# Varying an antibody Fv against CutA

The target is the divalent-cation tolerance protein CutA from Pseudomonadota.

Target sequence: MSNYKLLYITCGSKLEANKIGKFLVKNKLAACTNIIPNIQSIFKWNNKVKSSKEYILIGKTQKKNIKKIIKSVKSQHSYDCPCILFFNIHSGSNTFLKWISNNS

Starting Fv, numbered sequentially along each chain: VH: EVQLVESGGGLVQPKGSLKLSCATSGFTFSQYVMHWVRQAPGKDLEWVARISSKPSDYATYYAASVKDRITISRDDSQSMLYLEMNSLRSEDTAMYYCVRAPSGYNVLVLGFWGQGTTLTVSS VL: EIQMTQTTSSLSASLGDRVTISCRASQDIDGQVNWYQQQPDGAVKLLIYYAKKLFSGVPSRFSGSGSGTDYSLTITNLEQEDIATYFCQQMFTASFTFGGGTKLEIK

Computed backbone of the complex, before any changes:
């Protein structure tokens, strides 16, 4: 397994996604971030199926940053239980993976 | 309907300890993020701490000024919020407010406030 | 940390007036501002969140505006119950810094 991780965060607004995305890059907790706007989220809340508009924040980072990302994102996220997930990057171009290492 | 009633304030000596309580009613306590906010006499409001709900594993967050001396906790079975303060200093003299977030989606917003309880640290 | 400045510490106005209370952040906070009312007895209520959103149960004579570093709370048709101190608060960073407050008095 590589040390490289794809970060997945859902946000309630574009402003929140921008705030958290900029914070992660500024603090070298992610090498870069991407925002996927205007997603439809479907979930169960109080035994009712609900739908809402959300934003996905994608980040490229390293395993060493996981704990600090979770702690700092929870502290500034508007959700009580924010979605903060990490996926293994199985492989990628060597130059881009090195760039992630140098910038996170 | 929503009620937050703080208690446990009073006069304490420096380096002493005190535990503040907040009795809540009118909502399902276990589903809400709770905060403490304080205001020293003639000073700005200052956020102190928050504690998340049961689904969020009761995660706690503290202001840097109070870290390591203050513990926020909750008892969902009794619908009670607590603030335990140790090594009290004169700058801890303040009105302390129990605060509930409006919802699980706006937890950084200080939605509903209690009347406050006063802590005075004698000099 | 981000400083929130309310340069006007007290303000006098007449019943029925319009007043505007200003708040300036030490950096751009992208609308991450809330407004609170503290009554003389110490009771505190949320009025406005995210700069412009009216909180449930708050009269529509309260409104918020602003962007970047400069934000305002406007109260129209002043009523006796509006005698209070008004605070802004940033939630852009985890420090949740408050302004110093503006005390509103009715002439």
């Amino acid at each position: 397994m590589s040390n490289y991780k794809l970060l997945y965060i859902t946000c309630g607004s574009k402003l929140e996604a921008n705030k958290i995305g900029k914070f992660l890059v500024k603090n070298k907790l992610a090498a870069c971030t991407n925002i996927i706007p205007n997603i439809q989220s479907i979930f169960k809340w109080n035994n009712k199926v609900k739908s809402s508009k959300e934003y996905i924040l994608i980040g490229k980072t390293q395993k060493k940053n996981i704990k600090k990302i979770i702690k700092s994102v929870k502290s500034q996220h508007s959700y009580d239980c924010p979605c903060i997930l990490f996926f293994n990057i199985h492989s990628g171009s060597n130059t881009f993976l090195k760039w992630i290492s140098n910038n996170s | 309907e929503v009620q937050l009633v703080e208690s446990g304030g009073g006069l304490v000596q420096p380096k002493g300890s005190l535990k503040l309580s907040c009795a809540t009613s009118g909502f399902t306590f276990s589903q809400y993020v709770m905060h403490w906010v304080r205001q020293a006499p003639g000073k700005d409001l200052e956020w102190v701490a928050r504690i998340s709900s049961k689904p969020s594993d009761y995660a706690t967050y503290y202001a840097a000024s109070v870290k390591d001396r203050i513990t926020i906790s909750r008892d969902d079975s009794q619908s009670m919020l607590y603030l335990e303060m140790n090594s009290l200093r004169s700058e801890d003299t303040a009105m302390y407010y129990c605060v509930r977030a409006p919802s699980g989606y706006n937890v950084l917003v200080l939605g509903f406030w209690g009347q406050g309880t006063t802590l005075t640290v004698s000099s | 940390e981000i400083q929130m400045t309310q340069t006007t510490s007290s303000l006098s106005a007449s019943l029925g007036d319009r007043v505007t209370i200003s708040c300036r952040a030490s950096q751009d906070i992208d609308g991450q501002v809330n407004w609170y009312q503290q009554q003389p007895d110490g009771a505190v209520k949320l009025l406005i969140y995210y700069a412009k959103k009216l909180f449930s149960g708050v009269p529509s004579r309260f409104s918020g505006s602003g962007s970047g570093t400069d934000y305002s709370l406007t109260i129209t048709n002043l009523e006796q119950e509006d005698i209070a101190t008004y605070f802004c608060q940033q939630m852009f960073t985890a420090s949740f810094t408050f302004g110093g407050g503006t005390k509103l008095e009715i002439k």

All structures and binding effects described here are computed predictions, not measurements.

1. The first candidate is heavy-chain V107S. In CDR-H3, the valine pairs backbone to backbone with target S78 and rests against S78, Y79 and D80. Set against the starting design, our incumbent, its predicted affinity comes out about even, so the change is not kept. Serine adds a hydrogen bond to the target S78 backbone, but packing on S78 and Y79 disappears, as does the backbone bond from heavy-chain N106. Gain and losses probably cancel.

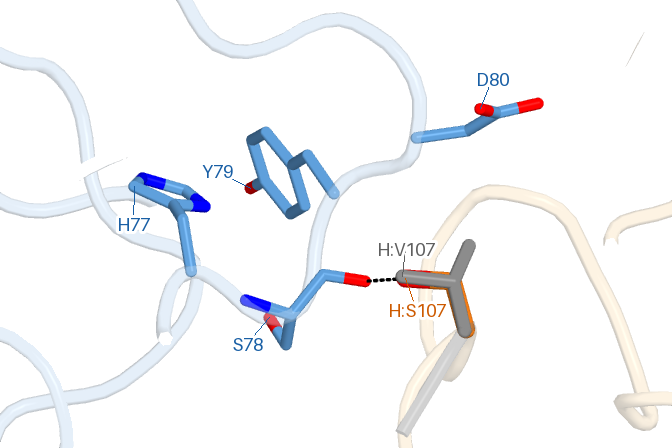
Heavy-chain V107S beside target H77, S78, Y79 and D80, with the old side chain gray, the new one orange and target residues blue. These views use one predicted model apiece and draw its polar contacts as dashes; the text counts only contacts that most of the models share.

2. Heavy-chain L108Y replaces a CDR-H3 leucine that lies against target Q76, H77 and S78. Our computational screen predicts much weaker binding, and leucine stays. The tyrosine cannot be placed reliably, so it is only an inference that its larger, rigid ring fits this surface poorly.

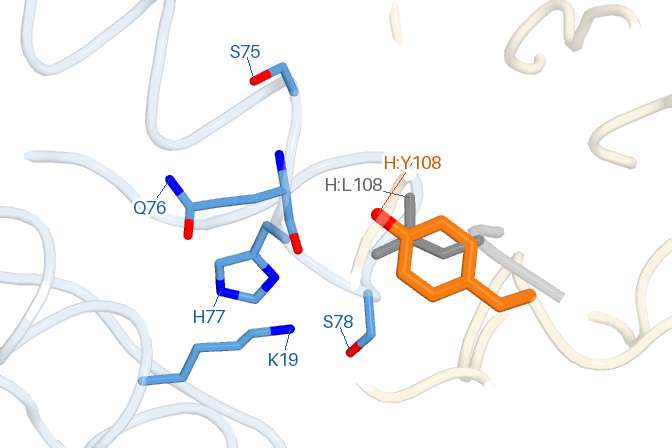
Heavy-chain L108Y with target K19, S75, Q76, H77 and S78.

3. Heavy-chain S53K alters a CDR-H2 serine that hydrogen-bonds to target D80. The candidate is expected to associate less readily than the incumbent and is dropped. No dependable structure emerges. Lysine complements aspartate in charge, but it may be too long to replace a close hydroxyl contact.

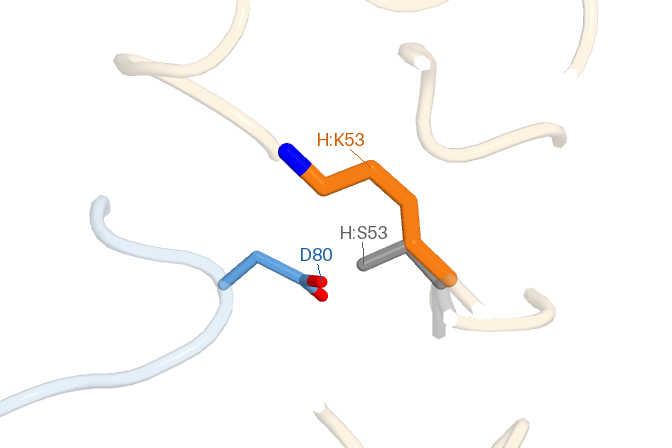
Heavy-chain S53K with target D80.

4. Heavy-chain V33N/L108T changes the CDR-H1 valine touching target D80 and the leucine covering target Q76, H77 and S78. The call is that predicted binding is sharply down, and neither change is kept. The bound arrangement is uncertain. Making these side chains more polar may sacrifice useful packing, though the blame cannot be divided between them.

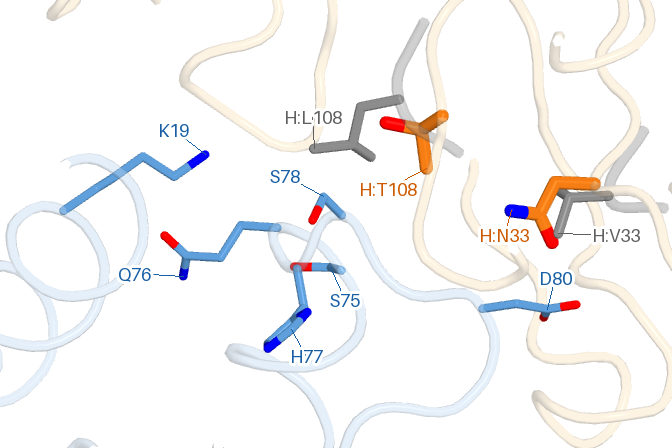
Heavy-chain V33N/L108T laid onto the incumbent's pose, with target K19, S75, Q76, H77, S78 and D80.

5. Heavy-chain R50E reverses the charge of a CDR-H2 arginine that hydrogen-bonds to the backbone of target K74 and S75. The modelled grip is far looser than before, so arginine remains. There is no trustworthy pose to inspect, but chemistry suggests a reason: backbone carbonyls need hydrogen-bond donors, which arginine supplies and glutamate does not.

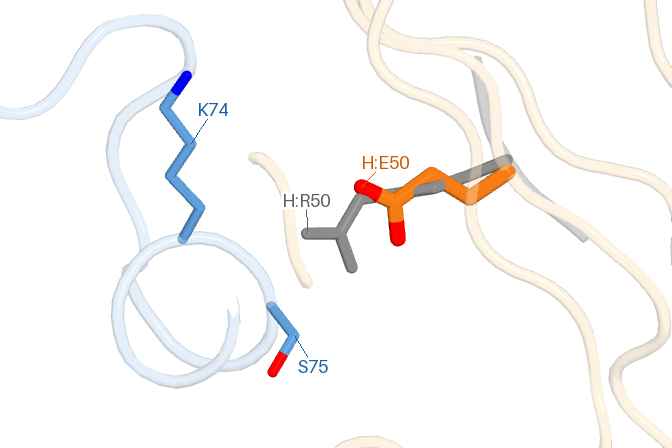
Heavy-chain R50E laid onto the incumbent's pose, with target K74 and S75.

6. Heavy-chain S56Y replaces a CDR-H2 serine that sits against target D80, hydrogen-bonding to its backbone and side chain. With this change, predicted binding weakens greatly, and the incumbent stands. The tyrosine's placement is unresolved. It retains a hydroxyl, but probably holds it too far out to reproduce serine's bonds.

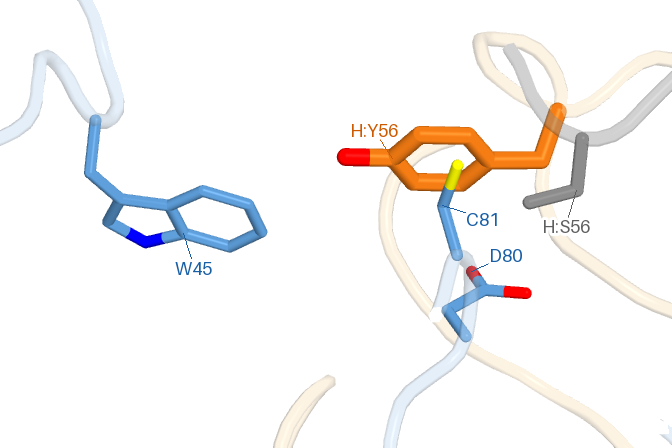
Heavy-chain S56Y with target W45, D80 and C81.

7. Heavy-chain S52K lengthens a CDR-H2 residue that only grazes target D80. Its computed affinity comes out ahead, and it becomes the incumbent. Lysine lies along target D80 and hydrogen-bonds to the backbones of K74 and D80. Heavy-chain R50 and Y61 lose contact with target K74, while heavy-chain K67 no longer sits near the like charge of target K71. The likely benefit is a donor long enough to bridge separate stretches of target backbone.

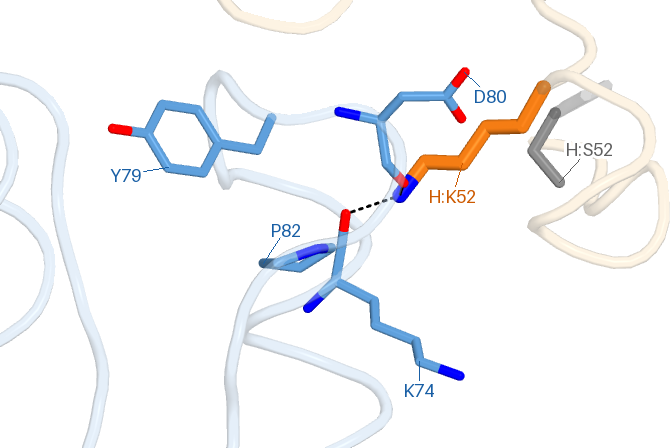
Heavy-chain S52K with target K74, Y79, D80 and P82.

8. Heavy-chain Q31N shortens a CDR-H1 glutamine that hydrogen-bonds to target N46. The screen predicts essentially unchanged binding, so glutamine is retained. Asparagine gives up that bond and merely brushes target D80, suggesting that the link to N46 contributes little.

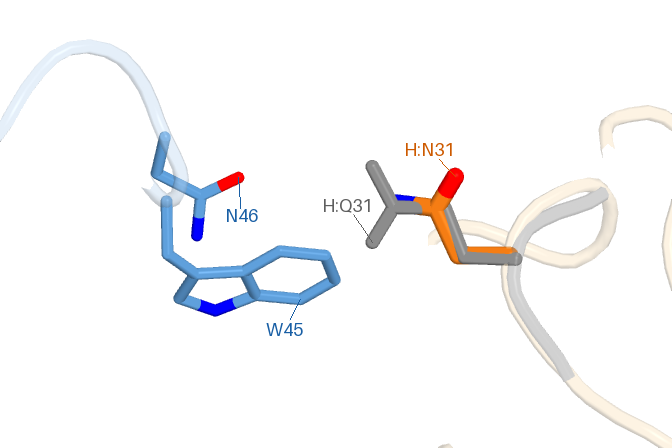
Heavy-chain Q31N with target W45 and N46.

9. Heavy-chain G104H/Y105R changes neighbors in CDR-H3. The glycine shares a backbone hydrogen bond with target D80, while the tyrosine contacts target F43 and Y79 and bonds through its backbone to S78. This candidate is predicted to associate more readily than the incumbent, and both changes carry forward. Those contacts all survive. Histidine adds packing against target W45, and arginine adds a hydrogen bond to target S52 and a salt bridge with target E54. Either change, or both, could account for the gain.

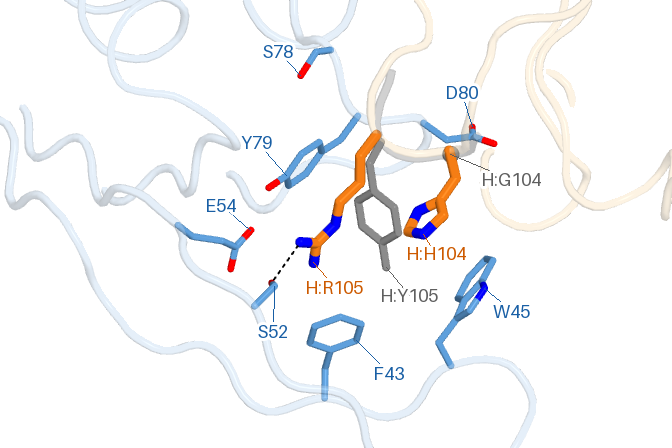
Heavy-chain G104H/Y105R with target F43, W45, S52, E54, S78, Y79 and D80.

10. Light-chain Q32F replaces a CDR-L1 glutamine resting against target K19. Here the call is that computed binding is up, making this the incumbent. Phenylalanine touches target L15 as well as K19, and a backbone hydrogen bond to K19 shifts from light-chain M91 to light-chain F92. The ring plausibly suits the nonpolar patch formed by the leucine and the lysine's hydrocarbon stem on this target helix.

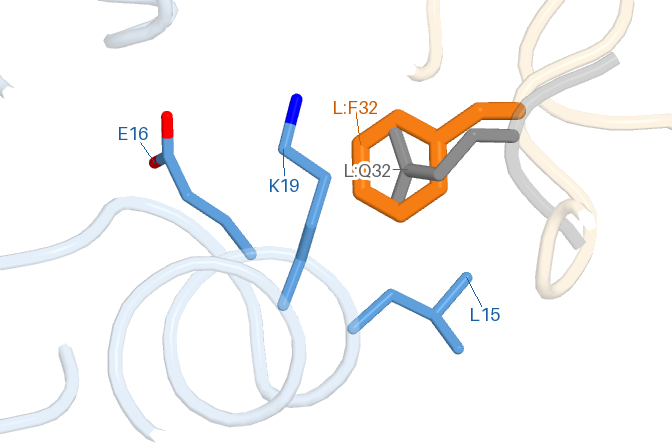
Light-chain Q32F with target L15, E16 and K19.

11. Heavy-chain S53V changes a serine that now bonds to target D80 through both its backbone and its hydroxyl. The predicted grip is looser than before, so serine stays. Valine loses those bonds and scarcely reaches the aspartate. Together with the lysine result, this suggests that the position needs a side chain that is both small and able to hydrogen-bond.

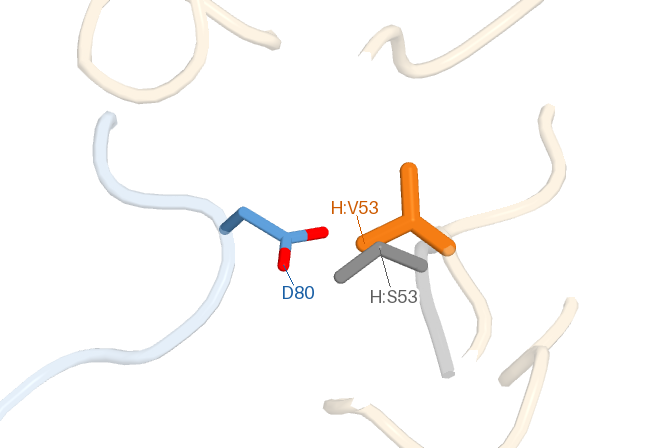
Heavy-chain S53V with target D80.

12. Light-chain Y50T trims a CDR-L2 tyrosine that makes only glancing contact with target L15 and S78. With threonine, modelled binding holds steady, and the incumbent is unchanged. The smaller residue just skims target L15. The ring apparently does little for the interface, so removing it costs little.

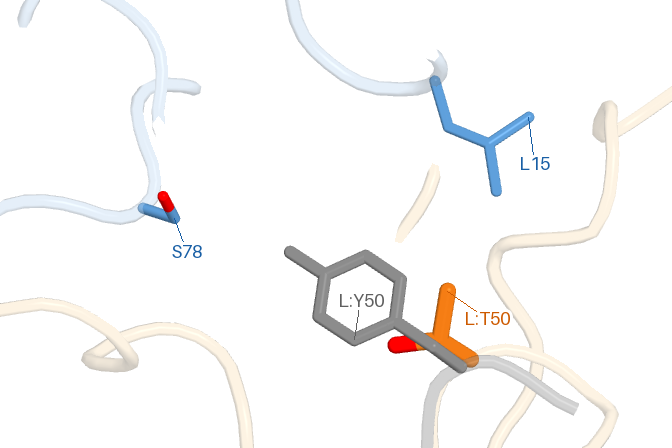
Light-chain Y50T with target L15 and S78.

13. Heavy-chain R105W replaces the arginine that lies against target F43 and Y79, hydrogen-bonds to target S52 and pairs with target E54. Its predicted affinity falls behind the incumbent's, and arginine is kept. Tryptophan preserves the aromatic contacts and the backbone bond to target S78, and it reaches target W45, which heavy-chain Q31 stops touching. Heavy-chain H104 and light-chain F32 also gain contacts. However, the links to target S52 and E54 vanish, and they seem to be worth more than these additions.

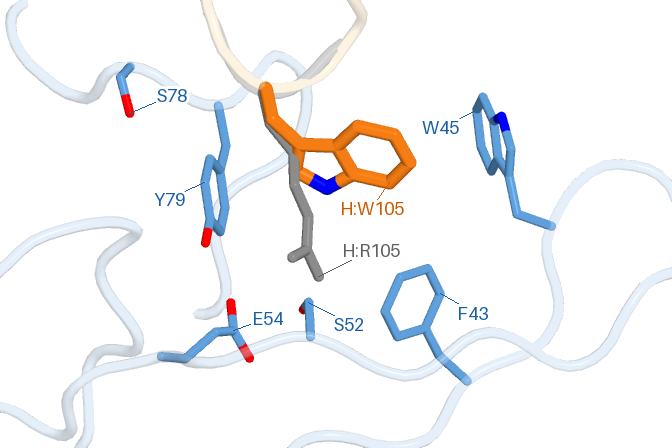
Heavy-chain R105W with target F43, W45, S52, E54, S78 and Y79.

14. Heavy-chain L108Y returns on the current incumbent, where leucine still covers target Q76, H77 and S78. The screen predicts weaker binding, and the change is set aside. Tyrosine hydrogen-bonds to the backbone of target S75 and Q76 but packs only against Q76. The new bonds apparently fail to repay the lost fit against H77 and S78.

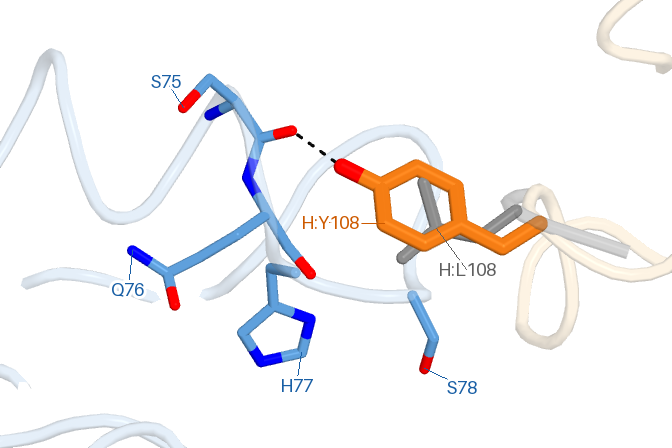
Heavy-chain L108Y with target S75, Q76, H77 and S78.

15. Heavy-chain K52Q/light-chain F92D alters both chains. The lysine bridges the backbones of target K74 and D80, while the CDR-L3 phenylalanine leans on target K19 and bonds to it through its backbone. The candidate is expected to associate less readily, so neither change advances. Glutamine holds only the D80 backbone, and aspartate keeps the backbone bond to K19 without packing or forming a salt bridge. Contacts gained by heavy-chain S56 and Y61 and light-chain M91 seem insufficient to compensate, though either change could be responsible.

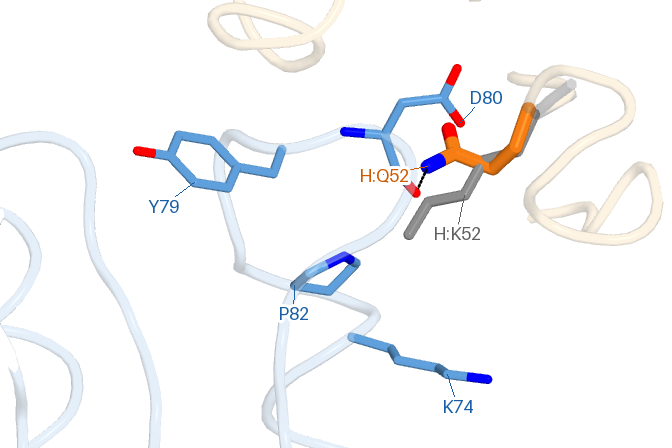
Heavy-chain K52Q with target K74, Y79, D80 and P82.

16. Light-chain D30W replaces a CDR-L1 aspartate that forms a salt bridge with target K22. The computed grip is about as tight as before, and aspartate remains. Tryptophan spreads over target N18, K19 and K22, apparently exchanging a charge pair for packing of similar value.

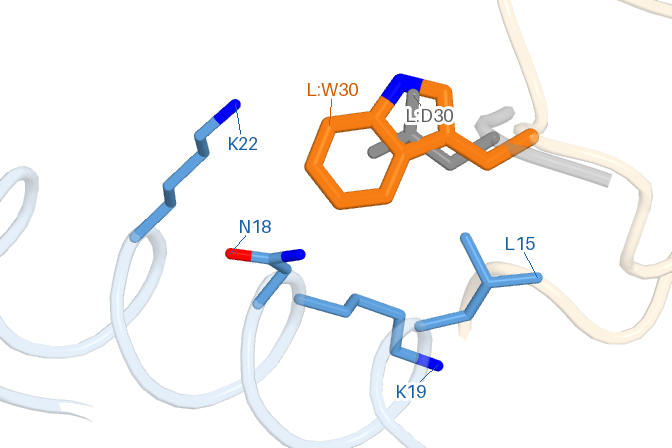
Light-chain D30W with target L15, N18, K19 and K22.

17. Heavy-chain K52Y/light-chain F32E changes the lysine bonded to the backbones of target K74 and D80, and the phenylalanine covering target L15 and K19. With this pair, predicted binding weakens, and the incumbent stays. Tyrosine touches target D80 without the hydrogen bonds. Glutamate forms a salt bridge with target K19 but leaves L15, and heavy-chain L108 loses contact with target S78. Lost bonds and lost nonpolar contact may both matter, but their effects cannot be separated here.

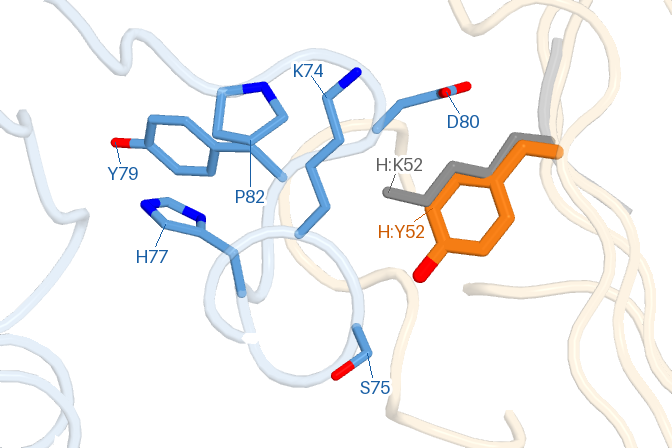
Heavy-chain K52Y with target K74, S75, H77, Y79, D80 and P82.

The best design overall carries heavy-chain S52K/G104H/Y105R and light-chain Q32F. It is predicted to bind far better than the start, and its interface is modelled with confidence.

Final sequence: VH: EVQLVESGGGLVQPKGSLKLSCATSGFTFSQYVMHWVRQAPGKDLEWVARIKSKPSDYATYYAASVKDRITISRDDSQSMLYLEMNSLRSEDTAMYYCVRAPSHRNVLVLGFWGQGTTLTVSS VL: EIQMTQTTSSLSASLGDRVTISCRASQDIDGFVNWYQQQPDGAVKLLIYYAKKLFSGVPSRFSGSGSGTDYSLTITNLEQEDIATYFCQQMFTASFTFGGGTKLEIK

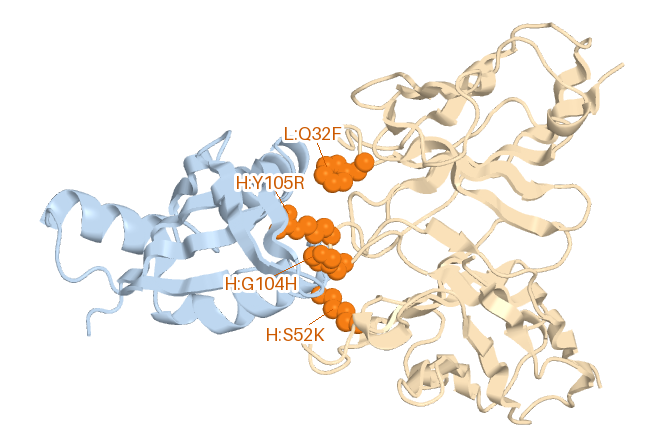
The whole final complex, with the target pale blue, the binder pale orange and the side chains that differ from the start as orange spheres.

The predictions favor a binder that surrounds the target loop from H77 to D80. Small hydroxyl side chains at heavy-chain 53 and 56 bond to target D80, heavy-chain V33 rests against it, and the CDR-H3 backbone pairs with target S78 and D80. Leucine is preferred at heavy-chain 108, against target Q76 to S78. Long, positively charged donors at heavy-chain 50 and 52 suit the target backbone at K74, S75 and D80.

Around that center, the models favor histidine at heavy-chain 104 beside target W45, although it is never tested alone, and arginine at heavy-chain 105, which combines packing on target F43 and Y79 with polar links to target S52 and E54. At light-chain 32, they favor a nonpolar ring over target L15 and K19. Heavy-chain 31 and 107 and light-chain 30 and 50 each tolerate the substitution tried, without predicted gain.

The predictions argue against replacing the serines around target D80 with bulky or nonpolar residues, placing an acid at heavy-chain 50, or using tryptophan at heavy-chain 105 or tyrosine at heavy-chain 108. They favor changes that extend a residue's reach while preserving the contacts it already makes.